# A nanobody against a bacterial nicotinate-nucleotide adenylyltransferase

The target was a probable bacterial nicotinate-nucleotide adenylyltransferase, a type of enzyme involved in making NAD. The site combined a pocket of strands, loops and helices with a rim bearing charged side chains.

Target sequence: MDNKKKERAGLFGGTFDPVHLGHLRAAEEIREQLSLDMVYFIPAAIPPHKNTTHTTPSGQRLDMLRLAVAENPRFDICDYELGKSTLSYTVETLRHLNELNPDSDYYFIVGNELFGEIETWKEYRGLFRLANFAVITRPGYSDANEAKLPLALENDFSYYKEKDDVRFYIDKNSKLIAFSKIRGLEISSTEIRRYVKSGRSIKYLVPASVEEYILSNNIYKTEEYL

Starting nanobody: QVQLQESGGGLVQPGGSLTLSCAASGYTGEIVEDGWFRQAPGKENEGVAAIDIDDDTTTYADSVKGRFTISRDNAKDTVYLRMNSLKPEDTAIYYCASEVETFSYFDTKWYWGQGTQVTVSS

In silico complex, binder last:
């Protein structure tokens, strides 16, 4: 009788308004560096800003995410946060996921700048009982040493090892913080929305299917361009 | 740490007016958009009004268009919702929210206030 291997899963939270190739490349690089089985994209609940055809803004972001991940069998979506109409606290999302899948080994994916503010997160010490962390480090996005623990965590985590472009720290419960250096792509959701508003091309900033969805549904355009 | 605090809610008669304000502090990235949202008892959260920081473009829900006005004082980091011709259907908890650009993922994050109650009844 064989024991089943735990699923090693990345959790990639974001607004994804829209999802773009920068998101997809970052997720794929982390998946490979950490040998994850899956990466789950977790779209945050956001308020609607405009009348749209017959879908809500959350529905449009979810549709674009589905299109973006459709051709990667290692990517999927967790829509838990879309069911919440107010604050999305990471600790609540992680609790939910651990209740549903107690045998999964989660890696919460976060940028280095946000991770540097970890002590401002609700119940932040409790997060490390619920998941490992994969911290993205990118040249040019931080003046600080990108591979250093925040001061709040220095007594909880110890240096463990380096492998490839990943520096690992470990706590007494064998939970990991992985500082992952990635190449990535310099693409921004804000820039894409601005380009559409001004009539500029977004080709090759998003998957072709996402581009078609944005254009066909007049997403991010002002009413005077419709 | 981003903090948003609403004020100006209360009880008002139908046809009356209120102005909500939302004081913001602790922004650590570029502000992209501010908005007002509401949740009536037993109903889903809905967007009411939004203002784009770059060009001041405003967006309104059809149910409030012509009656509500969003504005922002950039010097004070304060966003306002002027509500005129209030109806019982406008009764809800009103939340302000800010969209702030995060540079680590090239994405954004929405921050929310605690909410302020608006009740429209005689």
């Amino acid at each position: 009788m064989d024991n089943k291997k735990k699923e090693r899963a990345g959790l990639f939270g974001g607004t994804f308004d829209p999802v773009h190739l920068g998101h997809l490349r970052a997720a794929e690089e982390i998946r490979e560096q950490l040998s994850l089985d899956m990466v789950y994209f977790i779209p945050a609940a956001i308020p609607p800003h405009k009348n749209t055809t017959h879908t809500t803004p959350s529905g449009q972001r979810l549709d674009m995410l589905r299109l973006a991940v459709a051709e990667n069998p290692r990517f999927d979506i967790c829509d838990y946060e879309l069911g919440k109409s107010t604050l999305s606290y990471t600790v609540e999302t992680l609790r939910h996921l651990n209740e549903l899948n107690p045998d999964s080994d989660y890696y919460f994916i976060v940028g280095n700048e946000l991770f540097g503010e970890i002590e401002t997160w609700k119940e932040y010490r409790g997060l490390f009982r619920l998941a490992n962390f994969a911290v993205i480090t990118r040249p040019g996005y931080s003046d600080a040493n990108e591979a250093k623990l925040p001061l709040a965590l220095e007594n909880d985590f110890s240096y463990y090892k380096e492998k490839d472009d990943v520096r690992f720290y470990i706590d007494k419960n064998s939970k990991l913080i992985a500082f992952s250096k990635i190449r990535g792509l310099e693409i921004s959701s804000t820039e894409i929305r601005r380009y559409v508003k001004s009539g500029r091309s977004i080709k090759y900033l998003v998957p072709a299917s996402v581009e078609e969805y944005i254009l066909s549904n007049n997403i991010y355009k002002t009413e005077e361009y419709l | 740490q981003v903090q948003l605090q609403e004020s100006g809610g209360g009880l008002v008669q139908p046809g009356g007016s209120l102005t909500l304000s939302c004081a913001a502090s602790g922004y650590t990235g570029e502000i992209v958009e501010d908005g007002w949202f509401r949740q009536a008892p037993g109903k889903e959260n809905e967007g009411v009004a939004a203002i784009d920081i770059d060009d001041d473009t405003t967006t309104y829900a059809d149910s409030v268009k012509g009656r509500f006005t969003i504005s922002r004082d950039n010097a004070k980091d304060t966003v306002y919702l002027r509500m005129n011709s209030l109806k019982p259907e406008d009764t809800a908890i009103y939340y302000c929210a800010s969209e702030v650009e995060t540079f680590s993922y090239f994405d954004t994050k929405w921050y929310w206030g605690q909410g302020t109650q608006v009740t429209v009844s005689s």

Residues are numbered sequentially along each chain, without an antibody numbering scheme. All structures and outcomes here were computed, by predicting each complex and evaluating its interface, and none was measured.

The nanobody's CDR3 loop reached into the pocket, its CDR2 faced the target's Arg194 and Lys197, and its framework rested against the target's Pro47. Each step applied one or more swaps to the incumbent, the best design up to then.

## The CDR3 loop

In step 1, E101R was predicted to impair binding severely. The binder's Glu101 had hydrogen-bonded to the target's Ser188, and with arginine the complex could not be modelled with confidence. A longer, positive side chain may have been unwelcome near the target's basic rim.

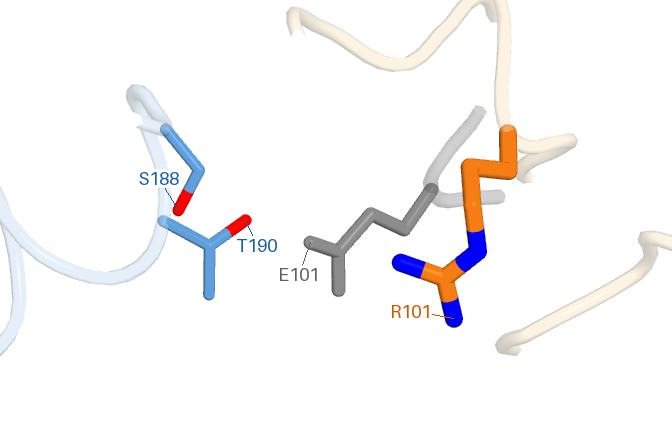
E101R beside the target's Ser188 and Thr190, with the old side chain in gray, the new one in orange and target residues in blue. In every panel, a dashed line is a polar contact in that particular model; the text goes by what most predictions agree on, which may be fewer bonds.

Step 2 combined E99I+E101D+F103M+D107V, and the modelled interface deteriorated sharply. The binder's Glu99 had formed a salt bridge with the target's Arg193, Glu101 had bonded to Ser188, Phe103 had lain against Tyr141, and Asp107 had bonded to the backbone of Thr15 and Phe16. No reliable pose emerged. Isoleucine and valine cannot replace a carboxylate's polar bonds, but no single swap could be blamed.

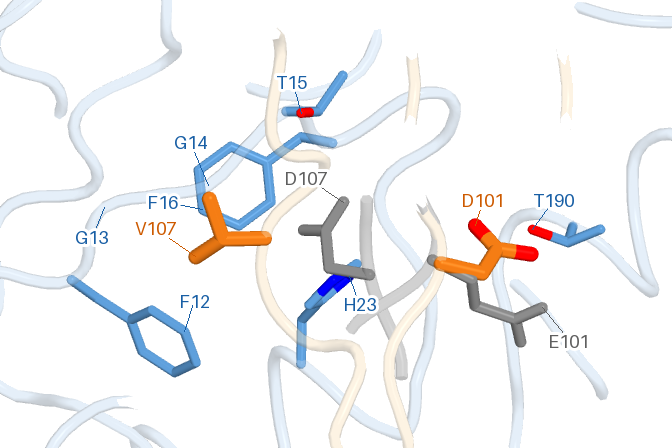
D107V and E101D, overlaid on the earlier pose, with the target's Thr15, Phe16, His23 and Thr190.

With T57V+Y105A+F106W+D107R, step 3 also brought a large predicted loss of binding. The binder's Thr57 had only grazed the target's Lys197, but Tyr105 had packed against Phe12 and Ile136, Phe106 against Arg138 and Tyr141, and Asp107 against Thr15 and His23. The variant's placement was uncertain. Removing one ring, enlarging another and reversing a charge plausibly overwhelmed the loop's fit.

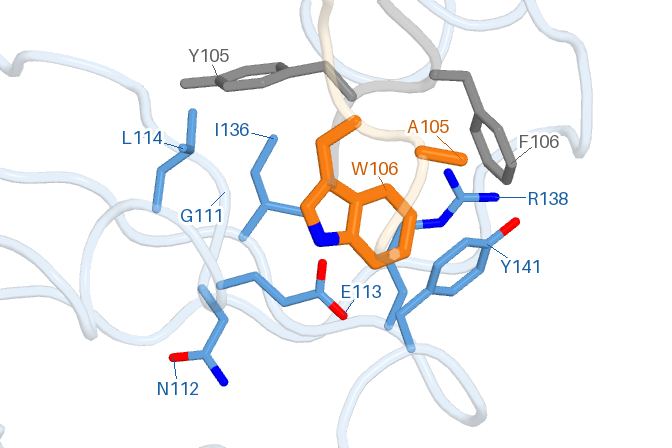
F106W and Y105A, overlaid on the earlier pose, with the target's Leu114, Ile136, Arg138 and Tyr141.

The modelled interface improved in step 4 with S104G. The binder's Ser104 had rested on the target's Gly111, whereas glycine made a backbone hydrogen bond to Glu113. The binder's Glu101 lost its bond to Ser188, and Phe103 now lay against the target's Phe12, Val110, Gly111 and Ile136. Glycine's flexibility probably let the loop reseat itself. This design became the incumbent.

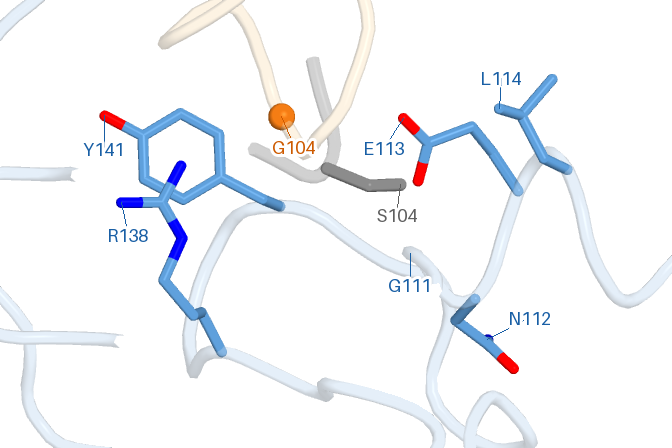
S104G near the target's Gly111, Glu113, Arg138 and Tyr141.

## CDR2 and the rim

D54V, in step 5, was predicted to weaken binding greatly. The binder's Asp54, in CDR2, had formed a salt bridge with the target's Arg194. Valine offers no charge to pair with arginine, and the model no longer settled on a trustworthy pose, suggesting that this bridge helped position the nanobody.

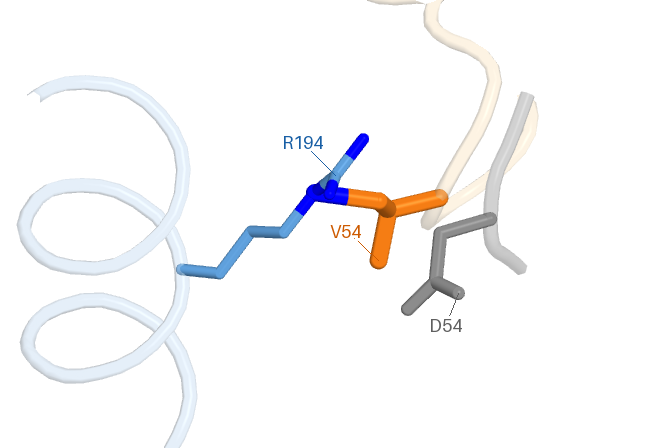
D54V opposite the target's Arg194.

## The pocket and its surroundings

Step 6 introduced F103A, and the modelled interface deteriorated. The binder's phenyl ring had covered the target's Phe12, Val110, Gly111 and Ile136, while alanine met only Glu113. The binder's Glu101 regained its bond to Ser188, which apparently did not offset the lost nonpolar packing in this design.

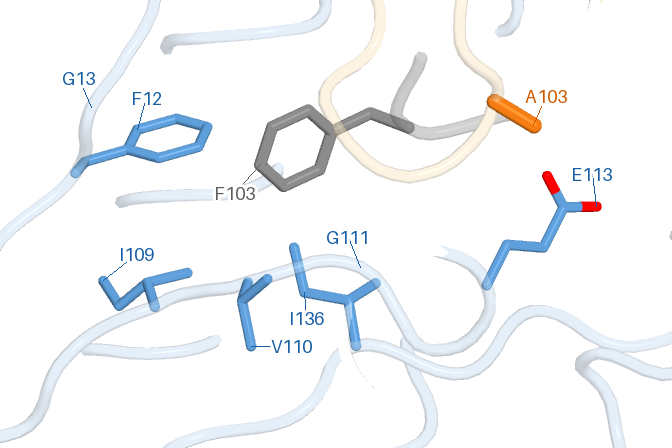
F103A with the target's Phe12, Val110, Gly111, Glu113 and Ile136.

In step 7, E30R+E33Y+T102V+F106M was predicted to improve binding. The binder's Phe106 had by then been lying against the target's Phe12, His20, His23 and Arg138. Methionine kept the backbone bonds to His20 and Ser189 and packed against His20, Gly22, His23 and Ala26, a recess its flexible chain may have suited. The binder's Val102 met the target's Leu114, as threonine had.

In CDR1, neither glutamate had held a steady contact. The new Tyr33 brushed the target's Arg193, and the new Arg30 sat near the like-charged Arg194. The gain could not be divided among the swaps, and all four passed into the incumbent.

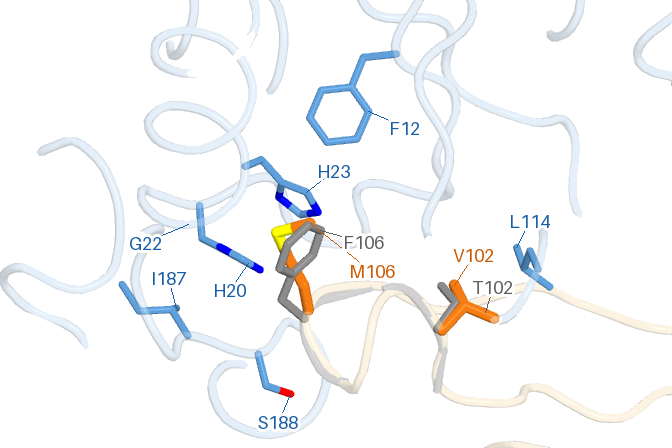
F106M and T102V with the target's His20, Gly22, His23 and Leu114.

Predicted binding fell steeply in step 8 with T28M+E101H+M106L+T108N. The binder's Leu106 packed against the target's Phe12 and Ile136, while Phe103 lost its hold on Phe12, Val110 and Gly111. At binder position 101, histidine gave up glutamate's bond, by then to Thr190. Asn108 bonded to that target residue instead, abandoning the backbone link to Thr15, and Met28 lost a faint contact with Glu117. The pose shifted, perhaps partly because leucine competed for the ring's place.

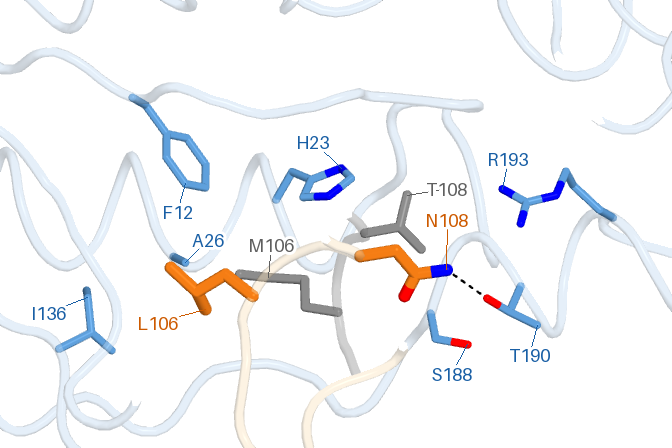
M106L and T108N with the target's Phe12, Ala26, Ile136 and Thr190.

Step 9, T28A+R30N+E99H+F103Y, left the modelled interface much poorer. The binder's Ala28, Asn30 and His99 made no steady contacts, so the bridge from position 99 to the target's Arg193 was gone. Tyr103 stayed in the pocket and bonded to the backbone of the target's Gly13, but lost Ile136 and Arg138. The nanobody moved, also breaking the bridge from its Asp52 to Lys197. The lost charge pairs were a plausible cause, though none was isolated.

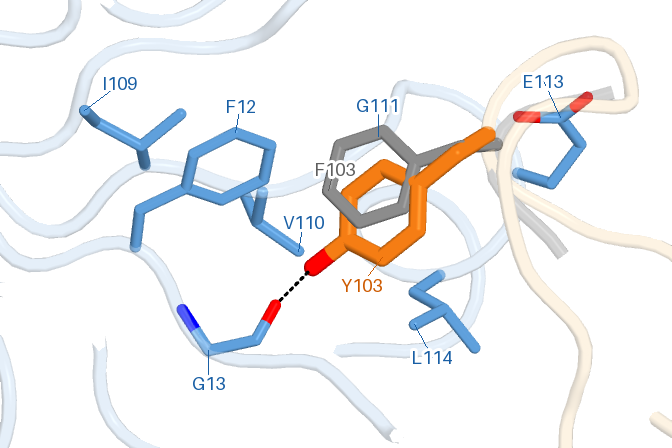
F103Y with the target's Phe12, Gly13, Val110 and Gly111.

F103A returned in step 10 and left predicted binding essentially unchanged. Alanine again gave up the ring's packing and only skimmed the target's Glu113. Meanwhile the binder's Tyr105 left Glu186 and Ser188 to bond with the backbone of Gly13, and Glu101 packed against Thr190. That rearrangement may have compensated, so the ring's value seemed to depend on its neighbours. The incumbent kept Phe103.

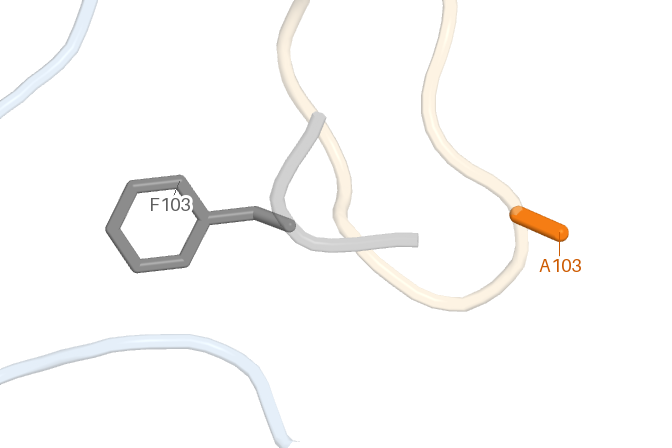
F103A, with the old binder overlaid on the new pose and no target residue near enough to draw.

## The pocket's edges and the base of CDR3

With K109R in step 11, the modelled interface was about as good as before. The binder's lysine had lightly touched the target's Thr15, and arginine added only a glancing contact with Leu114. Small gains at the target's Lys197 and Tyr141 made no evident difference. The swap conserved charge at a peripheral position and was not retained.

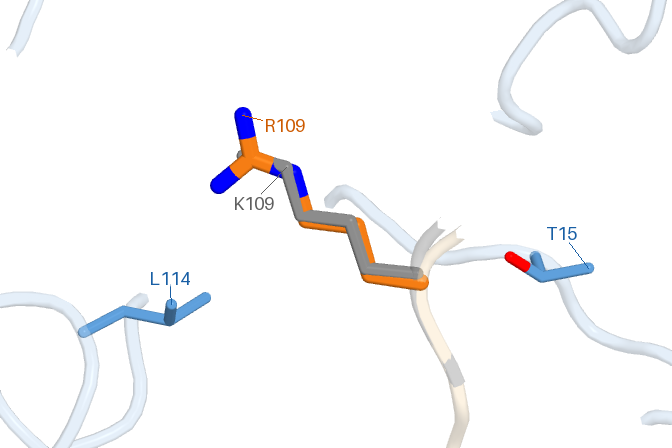
K109R beside the target's Thr15 and Leu114.

Step 12 applied D52N+D55E+T108I+K109W, which was predicted to impair binding heavily. The binder's Asp52 had formed salt bridges with the target's Arg194 and Lys197, and Asp55 with Lys197. Asn52 instead bonded to the target's Glu223, while Glu55 merely packed on Lys197 and approached the like-charged Glu223. The binder's Ile108 kept its backbone bond to Thr15, and Trp109 gained packing on Gly14 and Leu114, but the pose shifted and Phe103 left the pocket floor. The added bulk apparently could not make up for these losses.

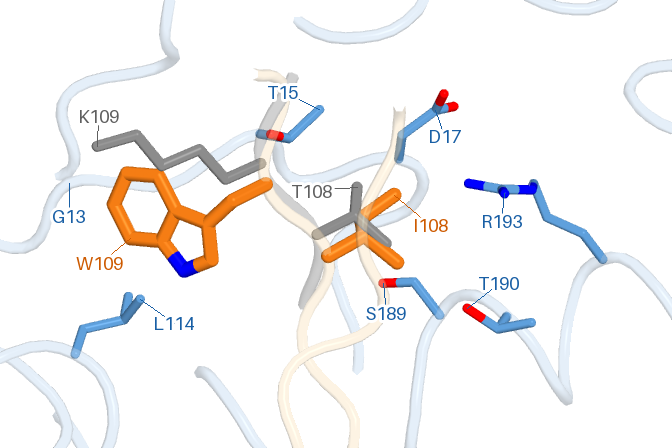
T108I and K109W with the target's Thr15, Leu114 and Ser189.

The modelled interface deteriorated greatly in step 13 with D107S. The binder's aspartate had bonded to the target's His23 and to the backbone of Thr15 and Phe16. Serine kept only the His23 bond. The binder's Met106 also lost a backbone bond to Ser189, although Gly104 gained one to Tyr141. A carboxylate can accept bonds from adjacent backbone amides, a role that a short, neutral hydroxyl probably could not fill.

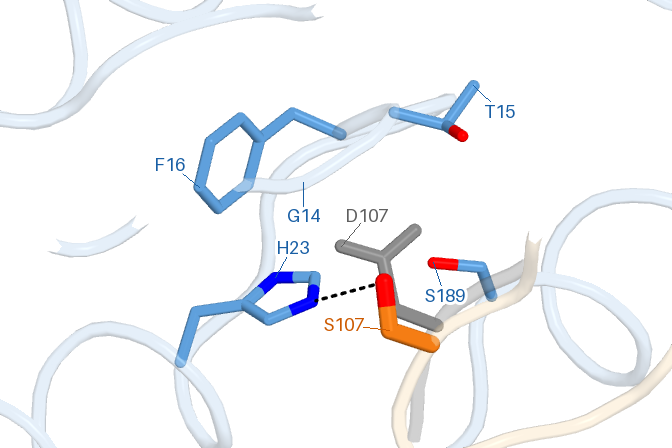
D107S with the target's Thr15, Phe16, His23 and Ser189.

In step 14, Y105R was predicted to strengthen binding. The binder's tyrosine had hydrogen-bonded to the target's Glu186 and packed against Glu186 and Ser188. Arginine preserved the backbone bond to Ser188 and formed a salt bridge with Glu191, while the binder's Gly104 gained a backbone bond to Arg138. A long, positive side chain evidently suited this acidic stretch, and the variant became the incumbent.

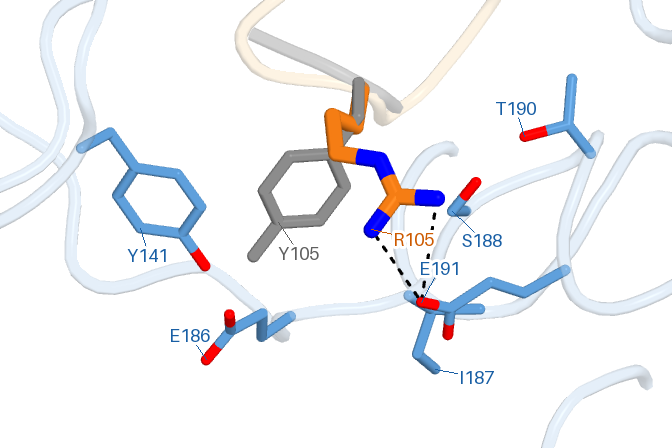
Y105R with the target's Glu186, Ser188 and Glu191.

W110L, in step 15, caused a large drop in predicted binding. The binder's Trp110 had packed against the target's Ile46 and Pro47, whereas leucine scarcely reached Ile46. Farther away, the binder's Asp52 lost its bridge to Lys197 and Glu101 its bond to Thr190. The broad indole ring may have braced the whole nanobody.

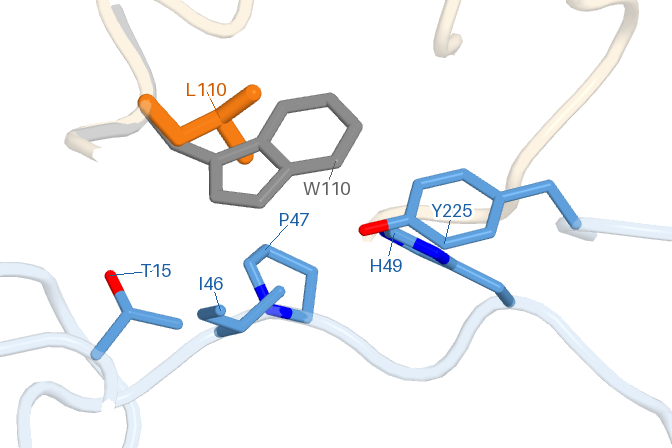
W110L with the target's Ile46, Pro47 and His49.

## The interface as a whole

The best design came from step 14 and carried E30R+E33Y+T102V+S104G+Y105R+F106M. Its interface was modelled with confidence and was predicted to be far better than the starting one.

Final nanobody: QVQLQESGGGLVQPGGSLTLSCAASGYTGRIVYDGWFRQAPGKENEGVAAIDIDDDTTTYADSVKGRFTISRDNAKDTVYLRMNSLKPEDTAIYYCASEVEVFGRMDTKWYWGQGTQVTVSS

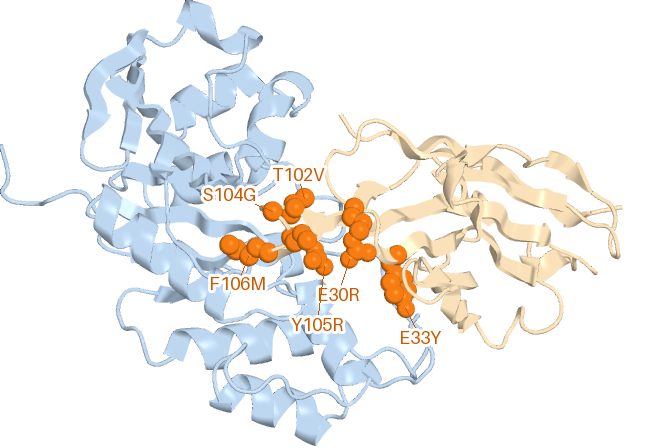
The final complex, with the target in pale blue, the binder in pale orange and the side chains changed from the start as orange spheres.

The predictions favored a binder with aspartate at 107 against the target's Thr15–Phe16 backbone, aspartate at 54 facing Arg194, and a broad aromatic side chain at 110 over Ile46 and Pro47. They also favored a flexible glycine at binder position 104, arginine at 105 for the target's Glu191, and glutamate over arginine at 101.

Support for the binder's Met106, Val102 and acidic residues at 52, 55 and 99 came only from combined swaps. Its Phe103 filled the nonpolar pocket but mattered in only one of two backgrounds, and position 109 tolerated either lysine or arginine. The changes to avoid, on these predictions, were stripping the acids that faced the target's basic rim or backbone amides, and shrinking the binder's Trp110.